# A nanobody against Buchananbacteria phosphoglycerate mutase

The starting design is a 125-residue nanobody (VHH) that lies across a helical face of phosphoglycerate mutase from Candidatus Buchananbacteria. The target sequence may be just one domain of the enzyme.

Target: MNFRKLEAKECRLIIMRHGTNGEYRDSRPKDTICDESYEQAFKFGFKLRAGGIKLDEVVMSPRGRAVKAAFACAEGNSKVGESLPSFRTDERMRDGSNDKPEIVAIVKAYAEKKGIGSEQACVECPDPEVRGYILKRAEEHAALWRVLARWNTGQTILACGHGGLIEPGILLLKNPETPSLPQAGQPIQYLEMGGAVELILTSAGELVEENYLR

Starting design: QVQLVESGGGLVQAGGSLRLACIASGRGFSSLNVAWFRQAPGKEREFVAAINRRGDRAYYGESVKGRFTISRDNAKNTVYLQMNRLKPEDTAVYFCAAFGVRPGRSGSLIPEDFWGQGTQVTVSS

Co-folded model of the target and the binder:
């Protein structure tokens, strides 16, 4: 991977979706990612570093699966003898399951009925309460990313979160004057499990570049 | 294989303190990052604090920042969570987890993910 140098007053955000949940010998999976997903995140961090990207800060959902994925990526990005970047959680990146389990249930049912992924179902579900909630969460994501850009020029920040919330957050950065979810059938790009996107924002919060990574 | 055992949980009045320990058996604990998570009834597990494998960086969830301190003593294979100014909302089962990668044969990386069984912390008003 090759990355351009940041211009004055630019910030690079690497937005990563956590990988798949783990299978354990125990009968119940924990809030984590499987070994393959951990290794994938570690290798991704290494590839970022080989391409000239050193992570300066990590912002992550407080969920165990996002925390573990973020640690894996940051560890892979760090050379021998380097300290890991600074980490923090941010509630604006959390999933909906503790906050609005009834909304999550509607989205899951819609995803199953349509045969689509949960990230796509979050964006496409026609239920007005779902759309209202997803838009609110997308606004929170975009607001966080604008704040990160304002205060972290010249830096690269890893942000680890959840599919179905990252994608509409990016759409709001592209359309800041009239924040709305896309209508059904409008094409948008979704992150796969363990996938990532590079966003370059100005300190004023303007999205300059969007590059999907793997 | 690494096994993790939590200790130090119990019942405490609001405003009180507890010190949890995550004690590891087996080799390689000093090469793993360690985090504390907690789970309240009816809620998903959530992040509390983490310390990197070197012990030179500590990280905290917003709800505990300034009240909780994580530390590690690699000579004792132990990570501590000092919990001060406890509130009833801190009531949960607290789990430690250790995670990272180690080299395998032929230069492969082997992910490692170990969890304790948890210790109950109950904060009464």
């Amino acid at each position: 991977m090759n990355f351009r140098k940041l211009e004055a007053k630019e910030c690079r955000l690497i937005i990563m979706r956590h990988g798949t949940n783990g299978e354990y010998r125990d009968s119940r999976p924990k809030d984590t990612i499987c070994d393959e997903s951990y290794e994938q995140a570690f290798k991704f961090g290494f590839k970022l570093r080989a391409g000239g990207i050193k992570l300066d800060e990590v912002v992550m959902s407080p969920r165990g699966r996002a925390v573990k994925a973020a640690f894996a990526c940051a560890e892979g990005n760090s050379k021998v003898g380097e300290s890991l970047p600074s980490f923090r959680t941010d509630e604006r990146m959390r999933d909906g399951s503790n906050d609005k389990p009834e909304i999550v249930a509607i989205v899951k049912a819609y995803a199953e009925k349509k045969g689509i992924g949960s990230e796509q179902a979050c964006v496409e579900c026609p239920d007005p309460e779902v759309r209202g909630y997803i838009l609110k969460r997308a606004e929170e994501h975009a607001a966080l990313w604008r704040v990160l850009a304002r205060w972290n020029t010249g830096q690269t920040i890893l942000a680890c979160g959840h599919g179905g919330l990252i994608e509409p957050g990016i759409l709001l950065l592209k359309n800041p004057e009239t924040p709305s979810l896309p209508q059904a059938g409008q094409p948008i790009q979704y992150l796969e499990m363990g996938g990532a996107v590079e966003l370059i924002l100005t300190s004023a919060g303007e999205l300059v570049e969007e590059n999907y990574l793997r | 294989q690494v096994q993790l055992v939590e200790s130090g949980g119990g019942l405490v009045q609001a405003g009180g303190s507890l010190r949890l320990a995550c004690i590891a058996s087996g080799r390689g604990f000093s090469s793993l990052n360690v985090a504390w998570f907690r789970q309240a009834p009816g809620k998903e597990r959530e992040f509390v604090a983490a310390i990197n494998r070197r012990g030179d960086r500590a990280y905290y969830g917003e709800s505990v920042k300034g009240r909780f301190t994580i530390s590690r003593d690699n000579a004792k294979n132990t990570v501590y969570l000092q919990m001060n100014r406890l509130k009833p909302e801190d009531t949960a089962v607290y789990f430690c987890a250790a995670f990272g990668v180690r080299p395998g044969r032929s230069g492969s990386l082997i992910p490692e993910d170990f969890w304790g069984q948890g210790t109950q912390v109950t904060v009464s008003s």

Every structure and binding effect described here is inferred by computation, not observed in an experiment. Residues are numbered sequentially along each chain, without an antibody numbering scheme.

The binder's CDR3 covers the target's Tyr38, Phe42 and Lys68, while CDR2 reaches the stretch from Ser83 to Phe87. The target's Phe71 lies between them, touched by all three CDRs, and nearby Glu75 pairs with the binder's Asn33 and Arg53. The framework also takes part, with Phe47 against the target's Pro62, Val67 and Thr89, and Glu44 in a salt bridge with the target's Arg65.

Each candidate is compared with the parent sequence, meaning the best design up to that point. All swaps are in the binder.

## Lys68 and the loop around Leu84

Asp113Asn, in CDR3, is predicted to strengthen binding. The aspartate forms a salt bridge with the target's Lys68 and a hydrogen bond to its Thr32. Asparagine hydrogen-bonds to both and still rests against the lysine, which the binder's Trp115 now touches too. A neutral amide may suit this spot because it keeps the polar contacts at a lower cost of shedding water. Asn113 enters the parent sequence.

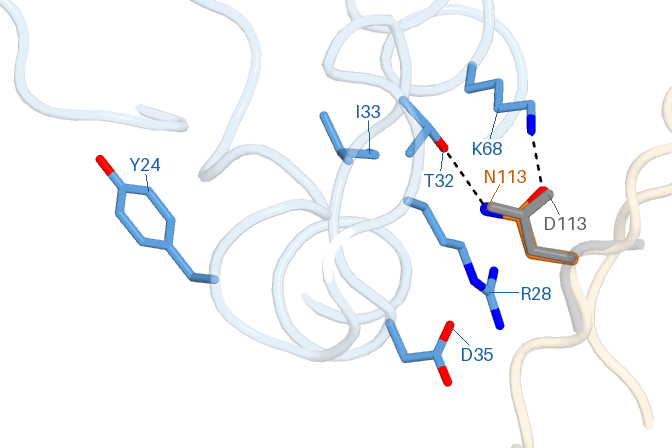
Asp113Asn near the target's Thr32, Asp35 and Lys68, with the old side chain gray, the new one orange and target residues blue. Throughout, dashed lines are the polar contacts of just the one model drawn; the text goes by what most predictions agree on, which may be fewer bonds.

Arg57Lys, in CDR2, gives a candidate with stronger predicted binding. Arginine lies against the target's Ser83 and donates a hydrogen bond to the backbone of Leu84. Lysine keeps the positive charge and the Ser83 contact but gives up that bond, so the contacts do not explain the gain. Lys57 is carried forward.

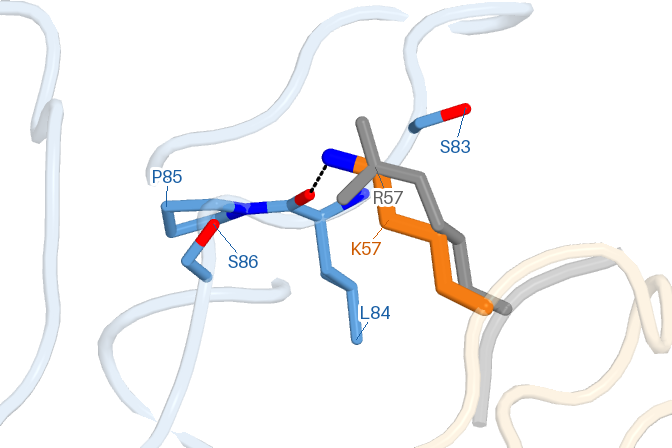
Arg57Lys beside the target's Ser83, Leu84, Pro85 and Ser86.

Together, Tyr59Gly in CDR2 and Phe99His in CDR3 are predicted to weaken binding sharply. In the parent sequence, Tyr59 lies on the target's Phe71, Ser86 and Phe87, and Phe99 on its Tyr38, Lys68 and Phe71. With one ring removed and the other made smaller and more polar, the model no longer places the nanobody reliably. Lost aromatic packing is a likely cause, though the blame cannot be divided between the swaps. Both are dropped.

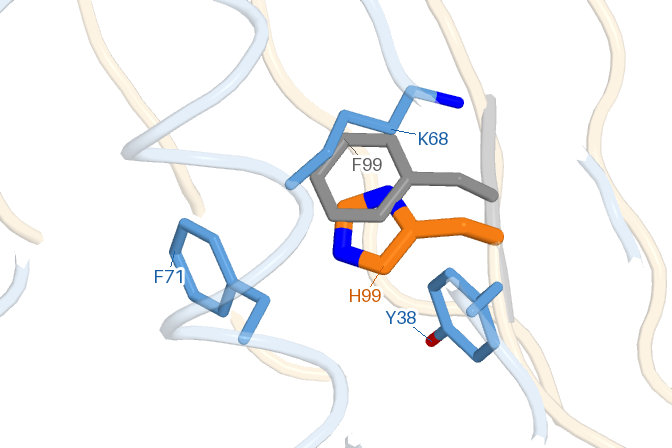
Phe99His among the target's Tyr38, Lys68 and Phe71.

Asn52Ile, in CDR2, is predicted to strengthen binding greatly. Asparagine only grazes the target's Leu84, whereas isoleucine packs against both Leu84 and Phe71. A branched hydrocarbon plausibly covers this nonpolar patch better than an amide can. Elsewhere, the binder's Glu44 gains a salt bridge with the target's Lys30, and its Tyr59 comes off Phe71. Ile52 joins the parent sequence.

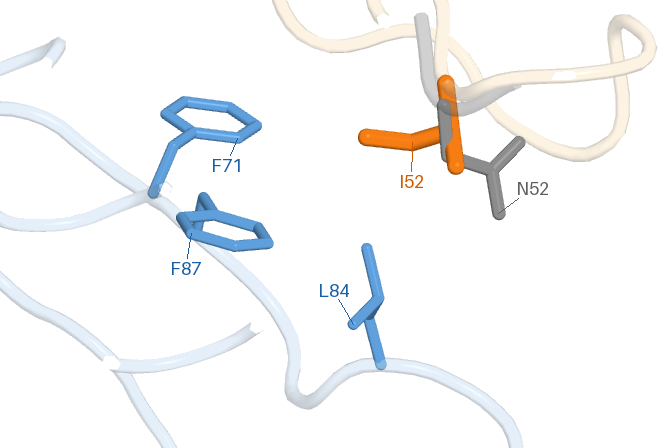
Asn52Ile with the target's Phe71, Leu84 and Phe87.

## The helix face from Lys68 to Glu75

Combining Asn33Glu in CDR1 with Phe114Arg in CDR3 makes predicted binding much weaker. Asn33 hydrogen-bonds to the target's Glu75, and its replacement sets a negative charge beside that acid, although it also touches Leu84. At position 114, a phenylalanine that just brushes the target's Lys68 becomes an arginine paired with its Asp35. The binder's Leu109 also leaves the target's Phe42. Repulsion at Glu75 may contribute, but neither swap is tested alone, and neither is kept.

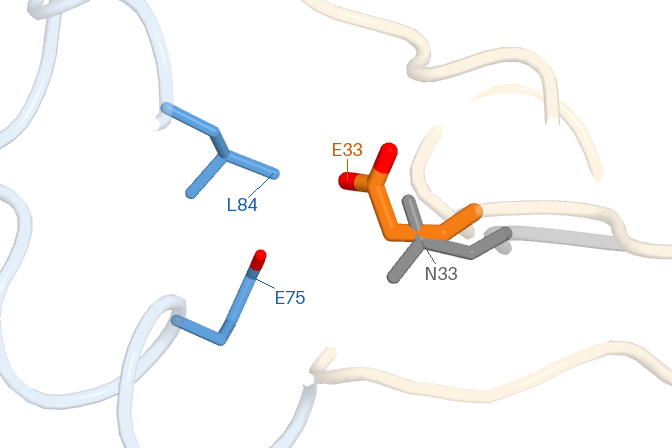
Asn33Glu next to the target's Glu75 and Leu84.

Ala50Ser, in CDR2, is predicted to weaken binding. Alanine makes only light contact with the target's Phe71, and serine sits more fully against it. That puts a hydroxyl on a nonpolar ring with no new hydrogen bond to the target, which may be the cost. The binder's Glu44 also loses its salt bridge with the target's Lys30. Ala50 stays.

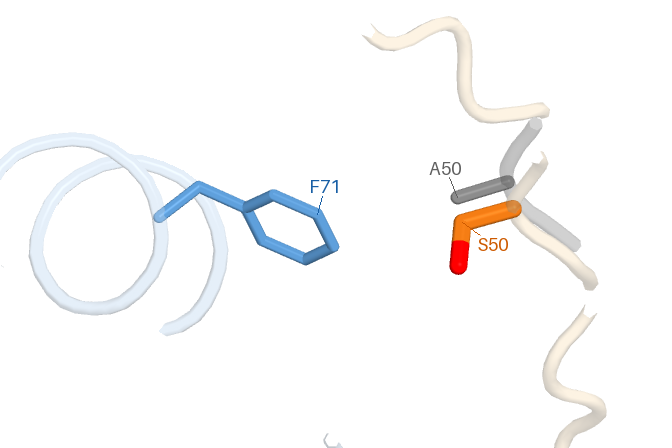
Ala50Ser beside the target's Phe71.

With Phe114Ser, predicted binding is essentially unchanged. The phenylalanine hardly reaches the target's Lys68, and the serine hydrogen-bonds to it through the binder's backbone. The binder's Arg45 gains a salt bridge with the target's Asp31, while Leu109 loses the target's Phe42. The ring at 114 seems to add little to the interface, and the parent sequence stands.

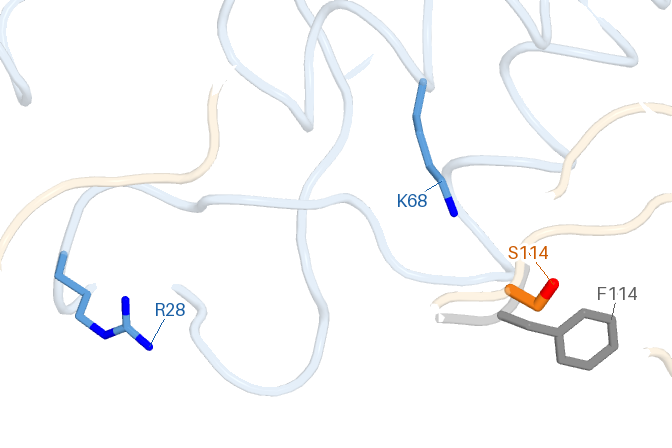
Phe114Ser near the target's Arg28 and Lys68.

The CDR3 pair Ala97Asp and Pro103Ile is predicted to strengthen binding. Ala97 scarcely meets the target's Lys68, but aspartate lies against it and forms a salt bridge, giving the lysine an acidic partner again from a different position. Pro103 has no consistent target contact, and isoleucine only skims the target's Val80. In the framework, Arg45 picks up the target's Pro29 and Thr32, and Phe47 gains Phe71 while losing Pro62. The salt bridge is an appealing explanation, but the credit belongs to the pair, and both swaps are carried forward.

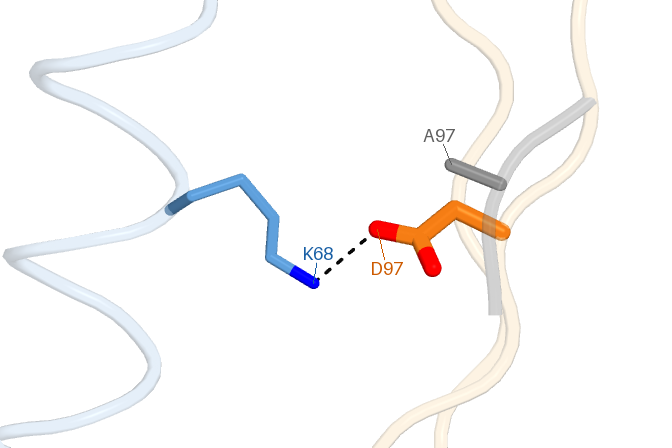
Ala97Asp beside the target's Lys68.

For Asn33Arg, the prediction is a large weakening of binding. Arginine replaces the hydrogen bond to the target's Glu75 with a salt bridge, but the binder's Arg53 loses its own bridge to that glutamate, and Arg45 loses the target's Pro29 and Thr32. One salt bridge thus appears to displace another. Since candidates with either charge at position 33 fare badly, the site may prefer a short, neutral side chain. Asn33 remains.

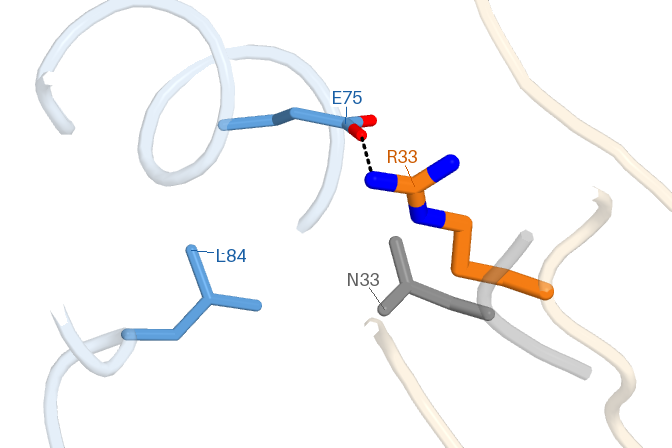
Asn33Arg next to the target's Glu75 and Leu84.

## CDR3 near Tyr38 and CDR2 along Gly81 to Phe87

Gly100Pro, in CDR3, is predicted to weaken binding severely. Glycine sits at the edge of contact with the target's Tyr38 and Glu75. Proline packs against Tyr38 and makes a backbone hydrogen bond to it, but the nanobody shifts on the target. The binder's Lys43 loses its hydrogen bond to the target's Asn98, and Arg45 lets go of Pro29 and Thr32. Proline's restricted backbone may bend the loop in a way the rest of the interface cannot follow. The swap is discarded.

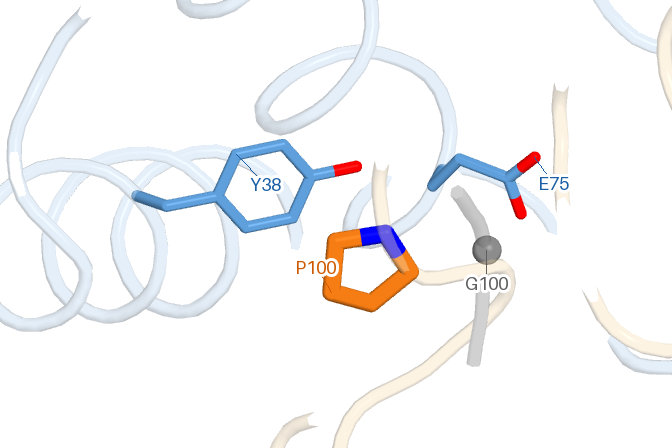
Gly100Pro with the target's Tyr38 and Glu75.

Lys57Arg, which restores the starting residue, leaves predicted binding about where it is. In the current parent sequence the lysine has no lasting target contact. Arginine recovers the hydrogen bond to the backbone of the target's Leu84, while the binder's Arg45 loses one to Pro29. The earlier advantage of lysine does not reappear, so it may depend on the surrounding sequence. Lys57 is retained.

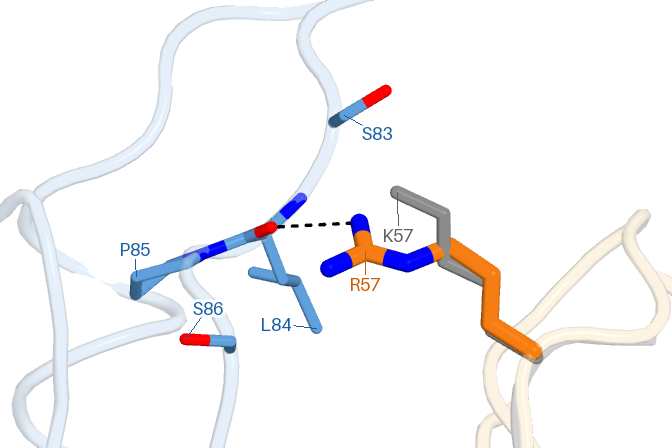
Lys57Arg beside the target's Ser83, Leu84, Pro85 and Ser86.

Arg54Tyr in CDR2 plus Gly100Ile in CDR3 has no clear effect on predicted binding. Arg54 rests on the target's Gly81, but neither the tyrosine nor the isoleucine holds a contact with the target. The binder's Trp115 gains the target's Arg28 and Pro29, as Arg45 loses Pro29 and Thr32. Position 100 can apparently take a bulky residue in this pairing, suggesting that the trouble with proline is backbone geometry more than size. Neither swap is adopted.

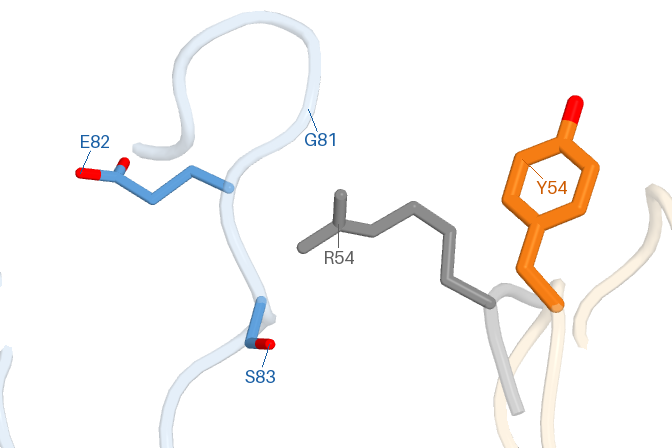
Arg54Tyr near the target's Gly81, Glu82 and Ser83.

A candidate carrying Arg54Asn and Tyr59Glu, both in CDR2, is predicted to bind about as well as the parent sequence. Asn54 gives up the contact with the target's Gly81. Glu59 still lies against the target's Phe87, though no longer Ser86, and the binder's Lys57 gains a hydrogen bond to the backbone of Leu84. A ring at 59 therefore seems dispensable here, perhaps because glutamate is long enough to reach Phe87. The parent sequence is unchanged.

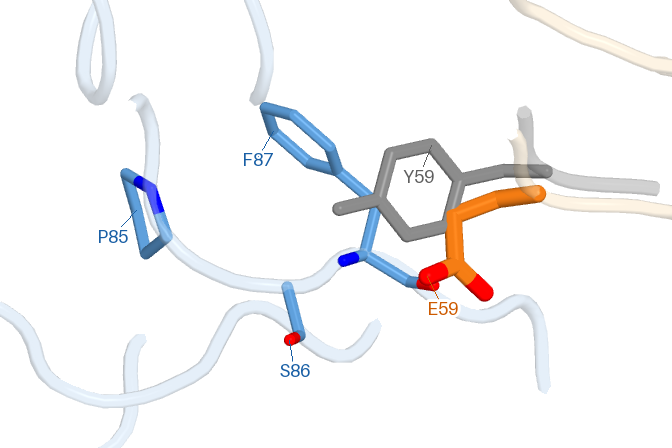
Tyr59Glu beside the target's Pro85, Ser86 and Phe87.

Phe99Arg, in CDR3, is predicted to weaken binding drastically. Phenylalanine spans the target's Tyr38 and Phe71, and with arginine no dependable binding arrangement emerges. A flexible cation is probably a poor substitute for a nonpolar ring between two aromatics, especially near the target's Lys68. This single swap shows that changing position 99 is enough to upset the modelled complex, consistent with the earlier histidine candidate. Phe99 stays.

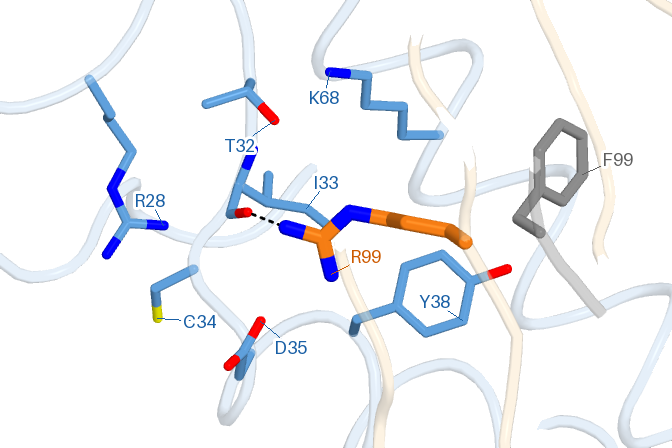
Phe99Arg amid target residues including Asp35, Tyr38 and Lys68.

Ile52Asn with Asp97Ala, a return to two starting residues, is predicted to weaken binding. Position 52 goes from packing on the target's Leu84 to grazing it, and position 97 loses its salt bridge with the target's Lys68. The binder's Arg45 also loses the target's Pro29, Thr32 and Gly64. The result fits the earlier gains but does not separate the two positions. Ile52 and Asp97 are kept.

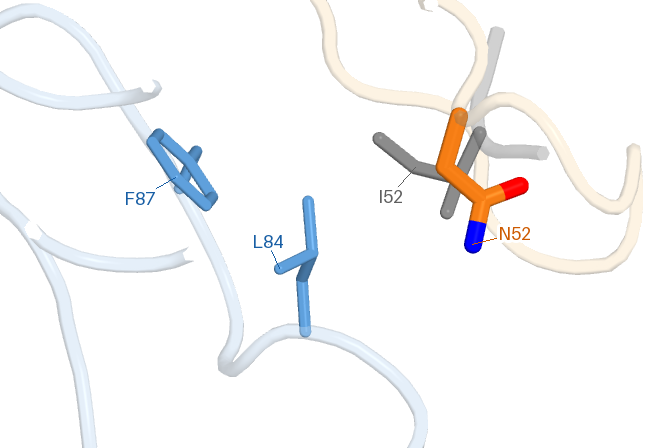
Ile52Asn near the target's Leu84 and Phe87.

## The final design

The best design overall carries Asn52Ile, Arg57Lys, Ala97Asp, Pro103Ile and Asp113Asn. It is predicted to bind much more strongly than the starting design, and its interface is modelled with confidence.

Final design: QVQLVESGGGLVQAGGSLRLACIASGRGFSSLNVAWFRQAPGKEREFVAAIIRRGDKAYYGESVKGRFTISRDNAKNTVYLQMNRLKPEDTAVYFCDAFGVRIGRSGSLIPENFWGQGTQVTVSS

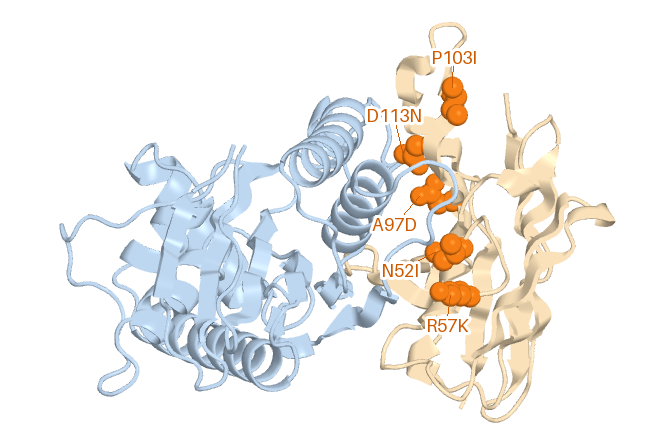
The whole final complex, with the target pale blue, the binder pale orange and side chains that differ from the start as orange spheres.

## What the target wants from a binder

The predictions favor nonpolar cover for the target's Tyr38, Phe71 and Leu84, supplied by phenylalanine at binder position 99, isoleucine at 52 and alanine at 50. Around the target's Lys68, they favor a neutral amide at 113 and an aspartate at 97, the latter supported only by paired swaps. At the target's Glu75, the preferred arrangement is a short, neutral Asn33 alongside the Arg53 salt bridge.

The binder's Phe37, Glu44, Arg45 and Phe47 form a framework contact patch, and its Val101, Leu109 and Pro111 cover the target's Phe42, but no candidate tests these residues directly. Binder positions 54, 57, 59 and 114 each tolerate some change.

The predictions argue against polar or charged replacements at 99, a hydroxyl at 50, long charged side chains at 33 and proline at 100. A new salt bridge or hydrogen bond is best judged together with the contacts it displaces.